Tuning a minibinder against a DUF6265 protein

The target was a DUF6265 domain-containing protein from Cytophagales, possibly one domain of a longer chain. Its site consisted of β-strands rich in hydrophobic side chains, bordered by more polar loops.

Target sequence: MRSILLYLGLGICLGFSAQDDNSLEQLDWLTGTWERTDVHPGSKGYEQWQYDGTMLIGSGISMKGIDTTFVEKLRVEVIENEIYYVAEVPNNARPTLFRVTKLRPNFMQCENPEHDFPKMIVYERTGEQLKAIISAGDKGMTFLFKKID

The starting minibinder had 73 residues: MAALGLHMFLDDVHYELSVSEESNEAVLNAYLETVSELHEIIDFKEPELKKILDDFQKEMDELLKERKARRGQ

Modelled complex:
Amino acid sequence: MRSILLYLGLGICLGFSAQDDNSLEQLDWLTGTWERTDVHPGSKGYEQWQYDGTMLIGSGISMKGIDTTFVEKLRVEVIENEIYYVAEVPNNARPTLFRVTKLRPNFMQCENPEHDFPKMIVYERTGEQLKAIISAGDKGMTFLFKKID
Amino acid sequence: MAALGLHMFLDDVHYELSVSEESNEAVLNAYLETVSELHEIIDFKEPELKKILDDFQKEMDELLKERKARRGQ
Repeated sequence: MRSILLYLGLGICLGFSAQDDNSLEQLDWLTGTWERTDVHPGSKGYEQWQYDGTMLIGSGISMKGIDTTFVEKLRVEVIENEIYYVAEVPNNARPTLFRVTKLRPNFMQCENPEHDFPKMIVYERTGEQLKAIISAGDKGMTFLFKKID
Repeated sequence: MAALGLHMFLDDVHYELSVSEESNEAVLNAYLETVSELHEIIDFKEPELKKILDDFQKEMDELLKERKARRGQ
């Protein structure tokens, strides 16, 4: 009779592992190739994301006609039991890290209060549409994408 | 979106200025106000942000010079 209570307590402690909360498989909804829809003539924008079994790897691309005008390397990874959105840009010596502060189905919010702009990045998926919001305080910009693969 | 978003926004502002005789003045002014506010909050800790804003400012100066020359005739 007393042995059952001991096993139940141990099982409960193991069941609260943070591994499920930090699983990047929960970001599967972000994978794919996203083409910006709210563009002006002659311009194109893309974000591409894939899960490699460990992290999400992505890129942000801007084009004018056939010419690439901007490239940003991106990833989402676990660092010391926290989820980070990581950006690498051509002229910066170091990556910029945004801590993922909210994560739920079809929604990710990440923040870096020490970054000038943006301090916050939000992705929200609705069907085959993706909304990306960048902000610092009450200043923000919204971009709309559609899934093309 | 960390730096791509700012780049895309400023590219949108540049386009609106390049076609301004066909654009809504209120929309253009809202874009320019946002750019002014970005200059106030960016203290150039990140070289890429500074480059993006500096490149935009050079393009803006050229567009404004072209408009002035066109109207000054």

Every structure and outcome here came from a prediction of the interface, and none from an experiment. The binder's N-terminus and first helix lay against the strands, with its Met1 among target Tyr123, Ile134, Phe143 and Phe145. Its second and third helices, and the loop between them, reached the target's loops. Each round was compared with the baseline, the best design so far.

Round 1 made Ala3Asn + Leu6Trp + Asp12Leu in the first helix. Ala3 had rested against target Phe70, Leu6 had grazed target Ile134 and Met141, and Asp12 had formed a salt bridge with target Arg36. The variant scored far below the baseline, and its placement was too uncertain to read contacts from. Crowding or the removed charge may have been responsible.

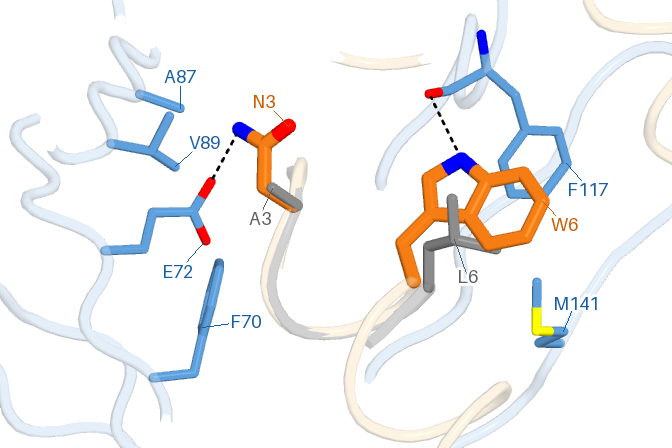
Ala3Asn and Leu6Trp near target Phe70, Glu72, Phe117 and Met141, with old side chains gray, new ones orange and target residues blue. These views use one predicted model apiece and draw its polar contacts as dashes; only those that persist from model to model count as bonds in the text.

Round 2 tried Glu46Phe in the binder's loop, where glutamate had touched target His115. It scored level with the baseline. The ring reached target Glu114, His115 and Asp116, but binder Glu48 lost its contact with target Phe70, so gains and losses may have cancelled.

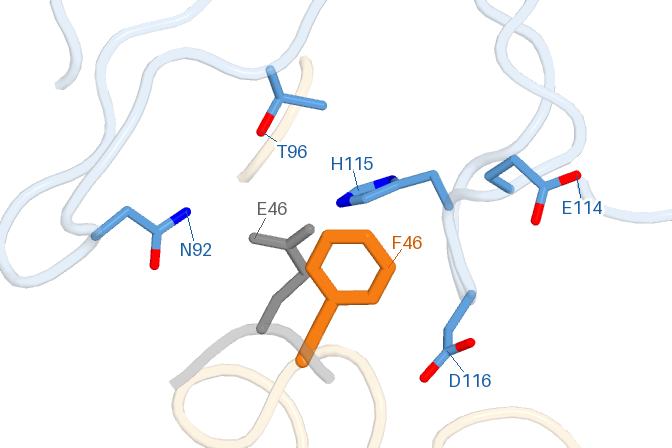
Glu46Phe beside target Glu114, His115 and Asp116.

In round 3, Glu37Lys reversed a second-helix charge that had paired with target Lys139. The score held steady. The new lysine still touched Lys139 without a salt bridge, suggesting that the pairing contributed little.

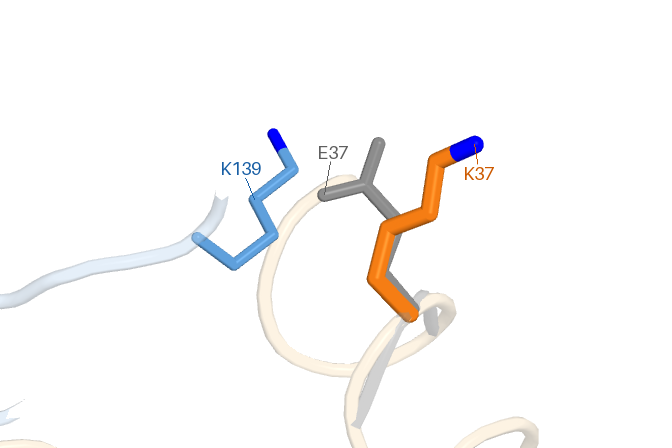
Glu37Lys beside target Lys139.

Round 4 combined Phe9Lys + Asp11Gln. Phe9 had leaned on target Met141, while Asp11 had hydrogen-bonded to target His40 and Ser43 and paired with Lys64. The result matched the baseline. Lys9 lay along target Met141 and Phe143, its carbon chain perhaps standing in for the ring, and Gln11 bonded to target Ser62 instead.

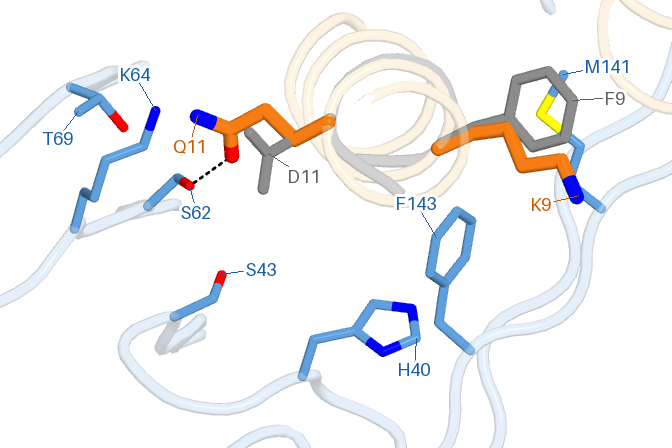
Phe9Lys and Asp11Gln with target His40, Ser62, Lys64, Met141 and Phe143.

Round 5 brought Glu37Gln + Glu46Thr + Glu48Asn. The first two glutamates had met target Lys139 and His115, while Glu48, in the third helix, had touched target Phe70 and Val89 and hydrogen-bonded to Asn91 and Asn92. Again the score was about the same. Gln37 bonded to Lys139 and Thr46 to target Asp116, possibly compensating for the shorter Asn48, which only skimmed its loop.

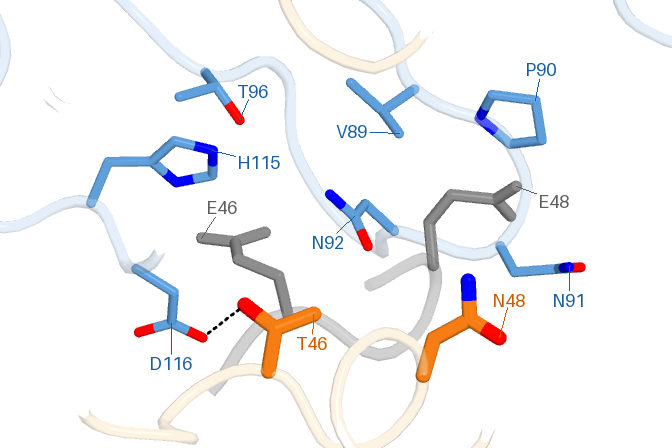
Glu46Thr and Glu48Asn near target Val89, Asn91, Asn92, His115 and Asp116.

Round 6 tested Leu4Asn + Asp43His. Leu4 had covered target Gly60, Ile61, Ser62 and Phe70, and Asp43 had bonded through its backbone to the like-charged target Asp116. The pair scored on a par with the baseline. Asn4 hydrogen-bonded to Ser62, and His43 kept the backbone bond. Removing the charge repulsion brought no evident net benefit.

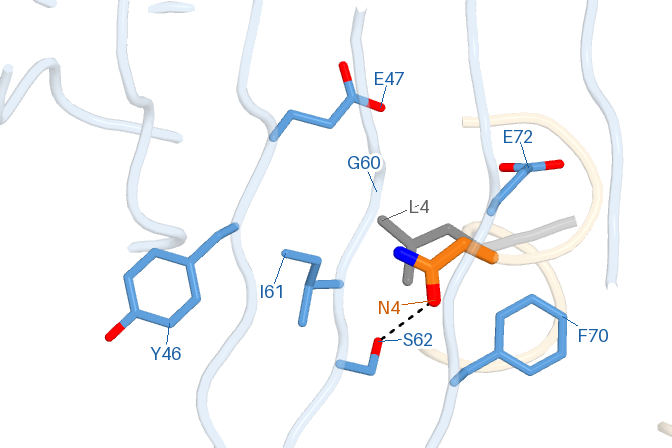
Leu4Asn with target Gly60, Ile61, Ser62, Phe70 and Glu72.

Round 7 made Phe9Tyr + Glu37Asp, at positions facing target Met141 and Lys139 respectively. The score barely moved. Both contacts survived, as suited swaps that preserved a ring and a negative charge.

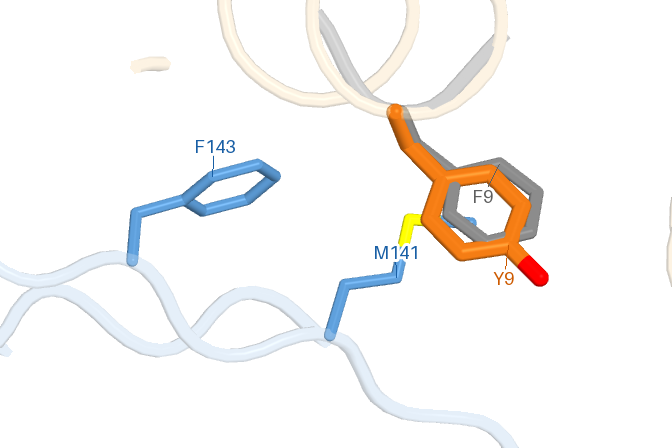
Phe9Tyr beside target Met141 and Phe143.

Round 8 introduced Ala3Gln + Gly5Met + Leu6Met. Ala3 had sat against target Phe70, while Gly5 and Leu6 had lightly touched target Ile134 and Met141. This design fell far below the baseline, with no reliable binding arrangement predicted. Larger side chains at positions 3 and 5 may have lifted the helix off the strands, though no swap could be blamed individually.

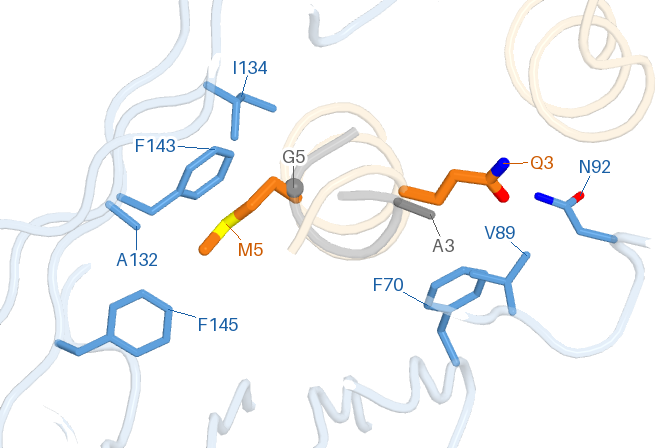
Ala3Gln and Gly5Met near target Phe70, Val89, Ile134, Phe143 and Phe145.

Round 9 paired Thr34Gly + Glu46Leu. Thr34, in the second helix, had no consistent target contact, and Glu46 had touched target His115. The variant scored below the baseline. Leu46 merely brushed target Asn92, and binder Glu48 lost contacts with target Asn91 and Asn92. Since position 46 had tolerated phenylalanine, helix weakening by glycine was a plausible, unproven cause.

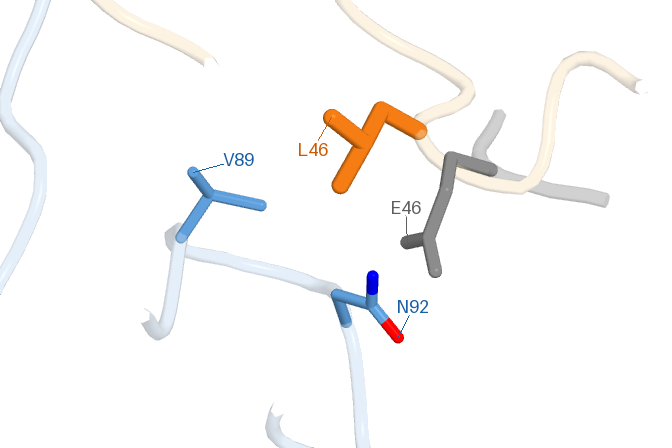
Glu46Leu near target Val89 and Asn92, with the old binder superimposed on the new pose.

Round 10 changed the start of the third helix with Pro47Glu + Glu48His. Pro47 had grazed target Asn91 and Asn92, and Glu48 had bonded to both. The score dropped below the baseline. Glu47 made no lasting contact, and His48 retained only target Phe70. Asn48 had given up those bonds harmlessly, so losing a helix-starting proline may have mattered.

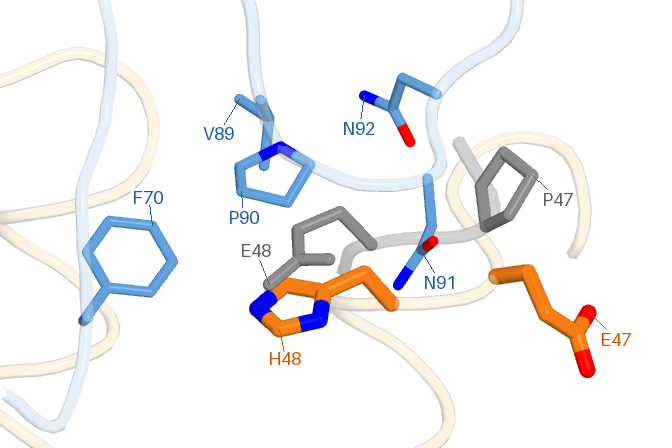
Pro47Glu and Glu48His near target Phe70, Val89, Asn91 and Asn92.

Round 11 shortened two side chains with Leu4Val + Ile41Val. Leu4 had lain over the target's Gly60 to Ser62 strand and Phe70, and Ile41 against target Phe117. The variant tied with the baseline. The valines kept most of these contacts, apparently supplying enough hydrophobic surface.

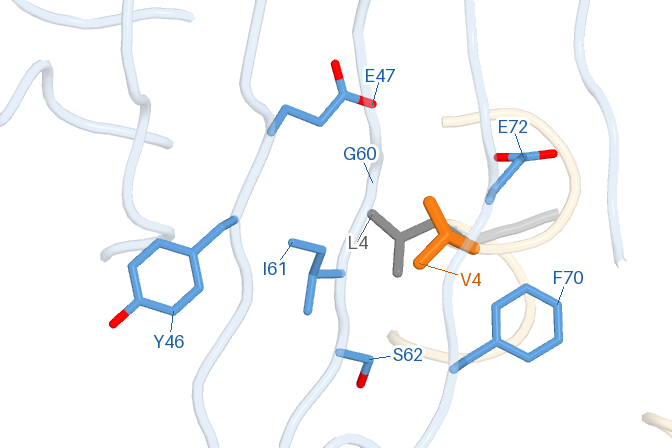
Leu4Val with target Gly60, Ile61, Phe70 and Glu72.

In round 12, Glu37Thr + Glu46Lys replaced the glutamates next to target Lys139 and His115. No clear change in score followed. Thr37 still touched Lys139, and Lys46 formed a salt bridge with target Asp116. Binder Glu48 slipped off target Phe70 and Val89, however, perhaps offsetting the new pairing.

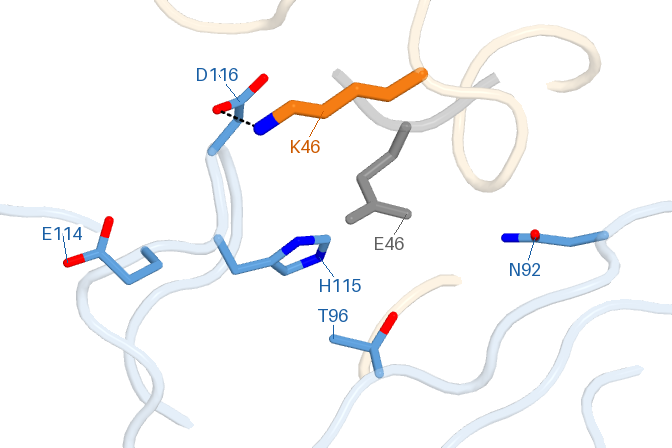
Glu46Lys beside target Glu114, His115 and Asp116.

Round 13 made the single swap Leu6Glu, where leucine had only glanced off target Ile134 and Met141. It scored far below the baseline. Glu6 contacted target Phe117, probably placing a charge in greasy surroundings. Tryptophan and methionine here had also accompanied steep falls, so leucine's shape may have counted for more than its sparse contacts implied.

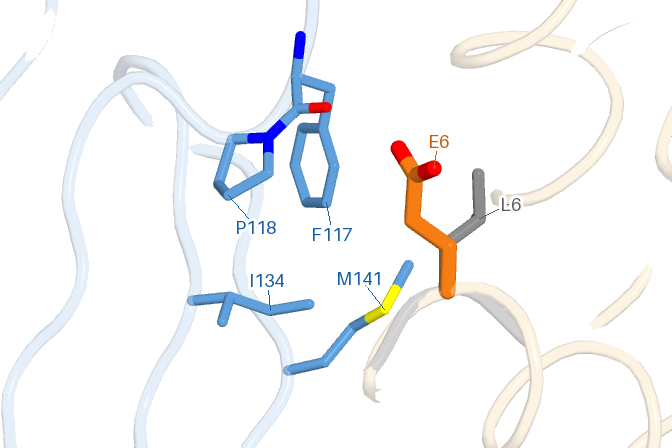
Leu6Glu among target Phe117, Pro118, Ile134 and Met141.

Round 14 combined Leu4His + Glu48Gln + Ile52Leu. All three old residues had touched target Phe70, and Glu48 had also reached target Val89, Asn91 and Asn92. The design came out even with the baseline. His4 hydrogen-bonded to target Ser62 and the Ile61 backbone, which may have balanced the departure of Gln48 and Leu52 from Phe70.

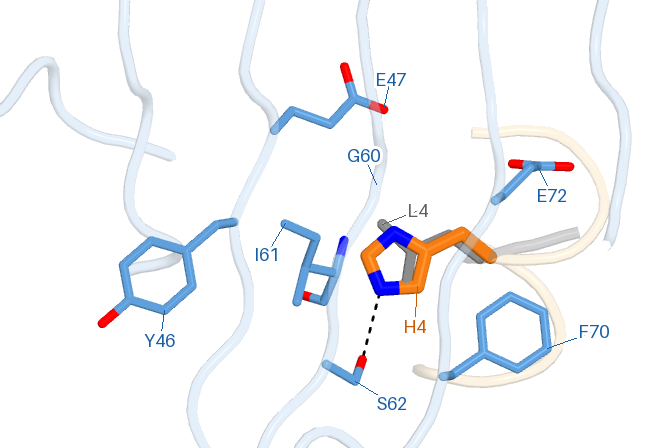
Leu4His with target Gly60, Ile61, Ser62, Phe70 and Glu72.

Round 15 tried Glu46Asp + Glu48Ile, replacing the glutamate beside target His115 and the one spanning target Phe70, Val89 and Asn91. The pair scored above the baseline and was carried forward. Asp46 kept only faint contact with His115, Ile48 settled against Val89 and target Ala93, and binder Leu49 reached His115. A nonpolar side chain plausibly suited Val89 better, although the two swaps were never separated.

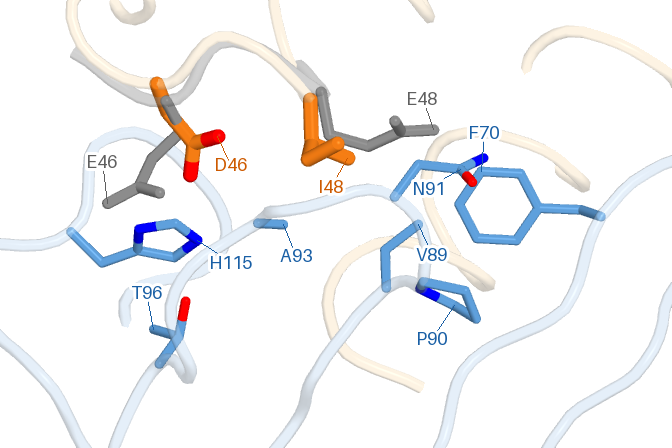
Glu46Asp and Glu48Ile near target Phe70, Val89, Ala93 and His115.

Round 16 added Asp61Glu, at a third-helix position with no regular target contact. It scored above the new baseline and was kept. Glu61 also stayed clear of the target. Elsewhere, binder Phe44 gained a backbone bond to target Asp116 and a few contacts lapsed, which did not clearly explain the gain. Glutamate's greater preference for helices may have steadied the fold.

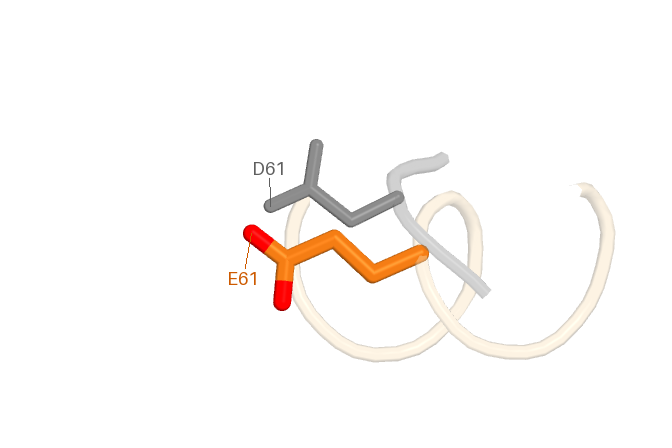
Asp61Glu, with no target residue near enough to be drawn.

Round 17 applied Asn24Asp + Leu28Lys + Ile48Met. The first two positions lay in the second helix, off the interface, while Ile48 had touched target Val89 and Ala93. Scoring above the baseline, this variant replaced it. Met48 spanned target Phe70, Val89 and Asn91 and bonded through its backbone to Asn92, while binder Asp46 also bonded to Asn92. Methionine may have offered glutamate's reach without its charge, but the distant swaps could equally have helped by stabilizing their helix.

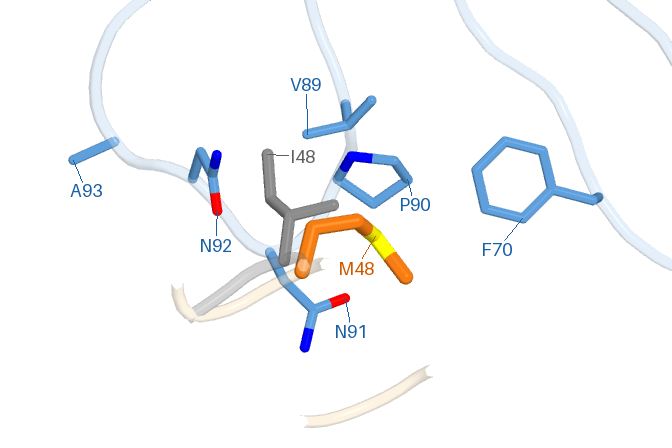
Ile48Met with target Phe70, Val89, Asn91, Asn92 and Ala93.

That design was the best overall, carrying Asn24Asp + Leu28Lys + Glu46Asp + Glu48Met + Asp61Glu relative to the start. It scored far above the starting binder, and its interface was predicted with confidence.

Final sequence: MAALGLHMFLDDVHYELSVSEESDEAVKNAYLETVSELHEIIDFKDPMLKKILDDFQKEMEELLKERKARRGQ

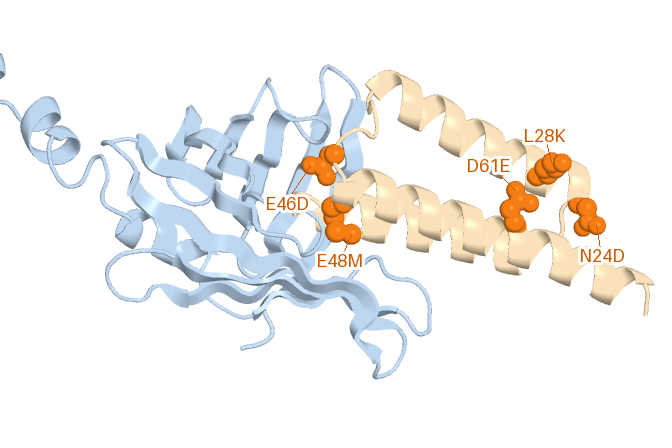
The final complex, with the target pale blue, the binder pale orange and side chains that differ from the start as orange spheres.

The predictions favored preserving the binder's N-terminal anchor. Met1, never swapped, filled the hydrophobic patch around target Ile134, Phe143 and Phe145, and the backbone of binder residues 1 to 4 bonded to target Glu72. Small Ala3 and Gly5 appeared worth keeping, although they were only changed alongside position 6, where the evidence for leucine was stronger. Binder Asp12 retained its salt bridge with target Arg36, while positions 4, 9, 11 and 37 accepted varied chemistry.

At the target's loops, the predictions favored hydrophobic binder residues at 41, 42 and 49 against target Phe117, backbone bonds to target Asp116, and a long nonpolar side chain at binder position 48 across target Phe70 and Val89, accompanied by binder Asp46 and Pro47. Helix-friendly residues away from the site also seemed useful, whereas an added salt bridge at the rim brought no predicted gain. The main thing to avoid was charge at binder position 6, followed more tentatively by extra bulk near the N-terminus, glycine within the second helix and loss of Pro47.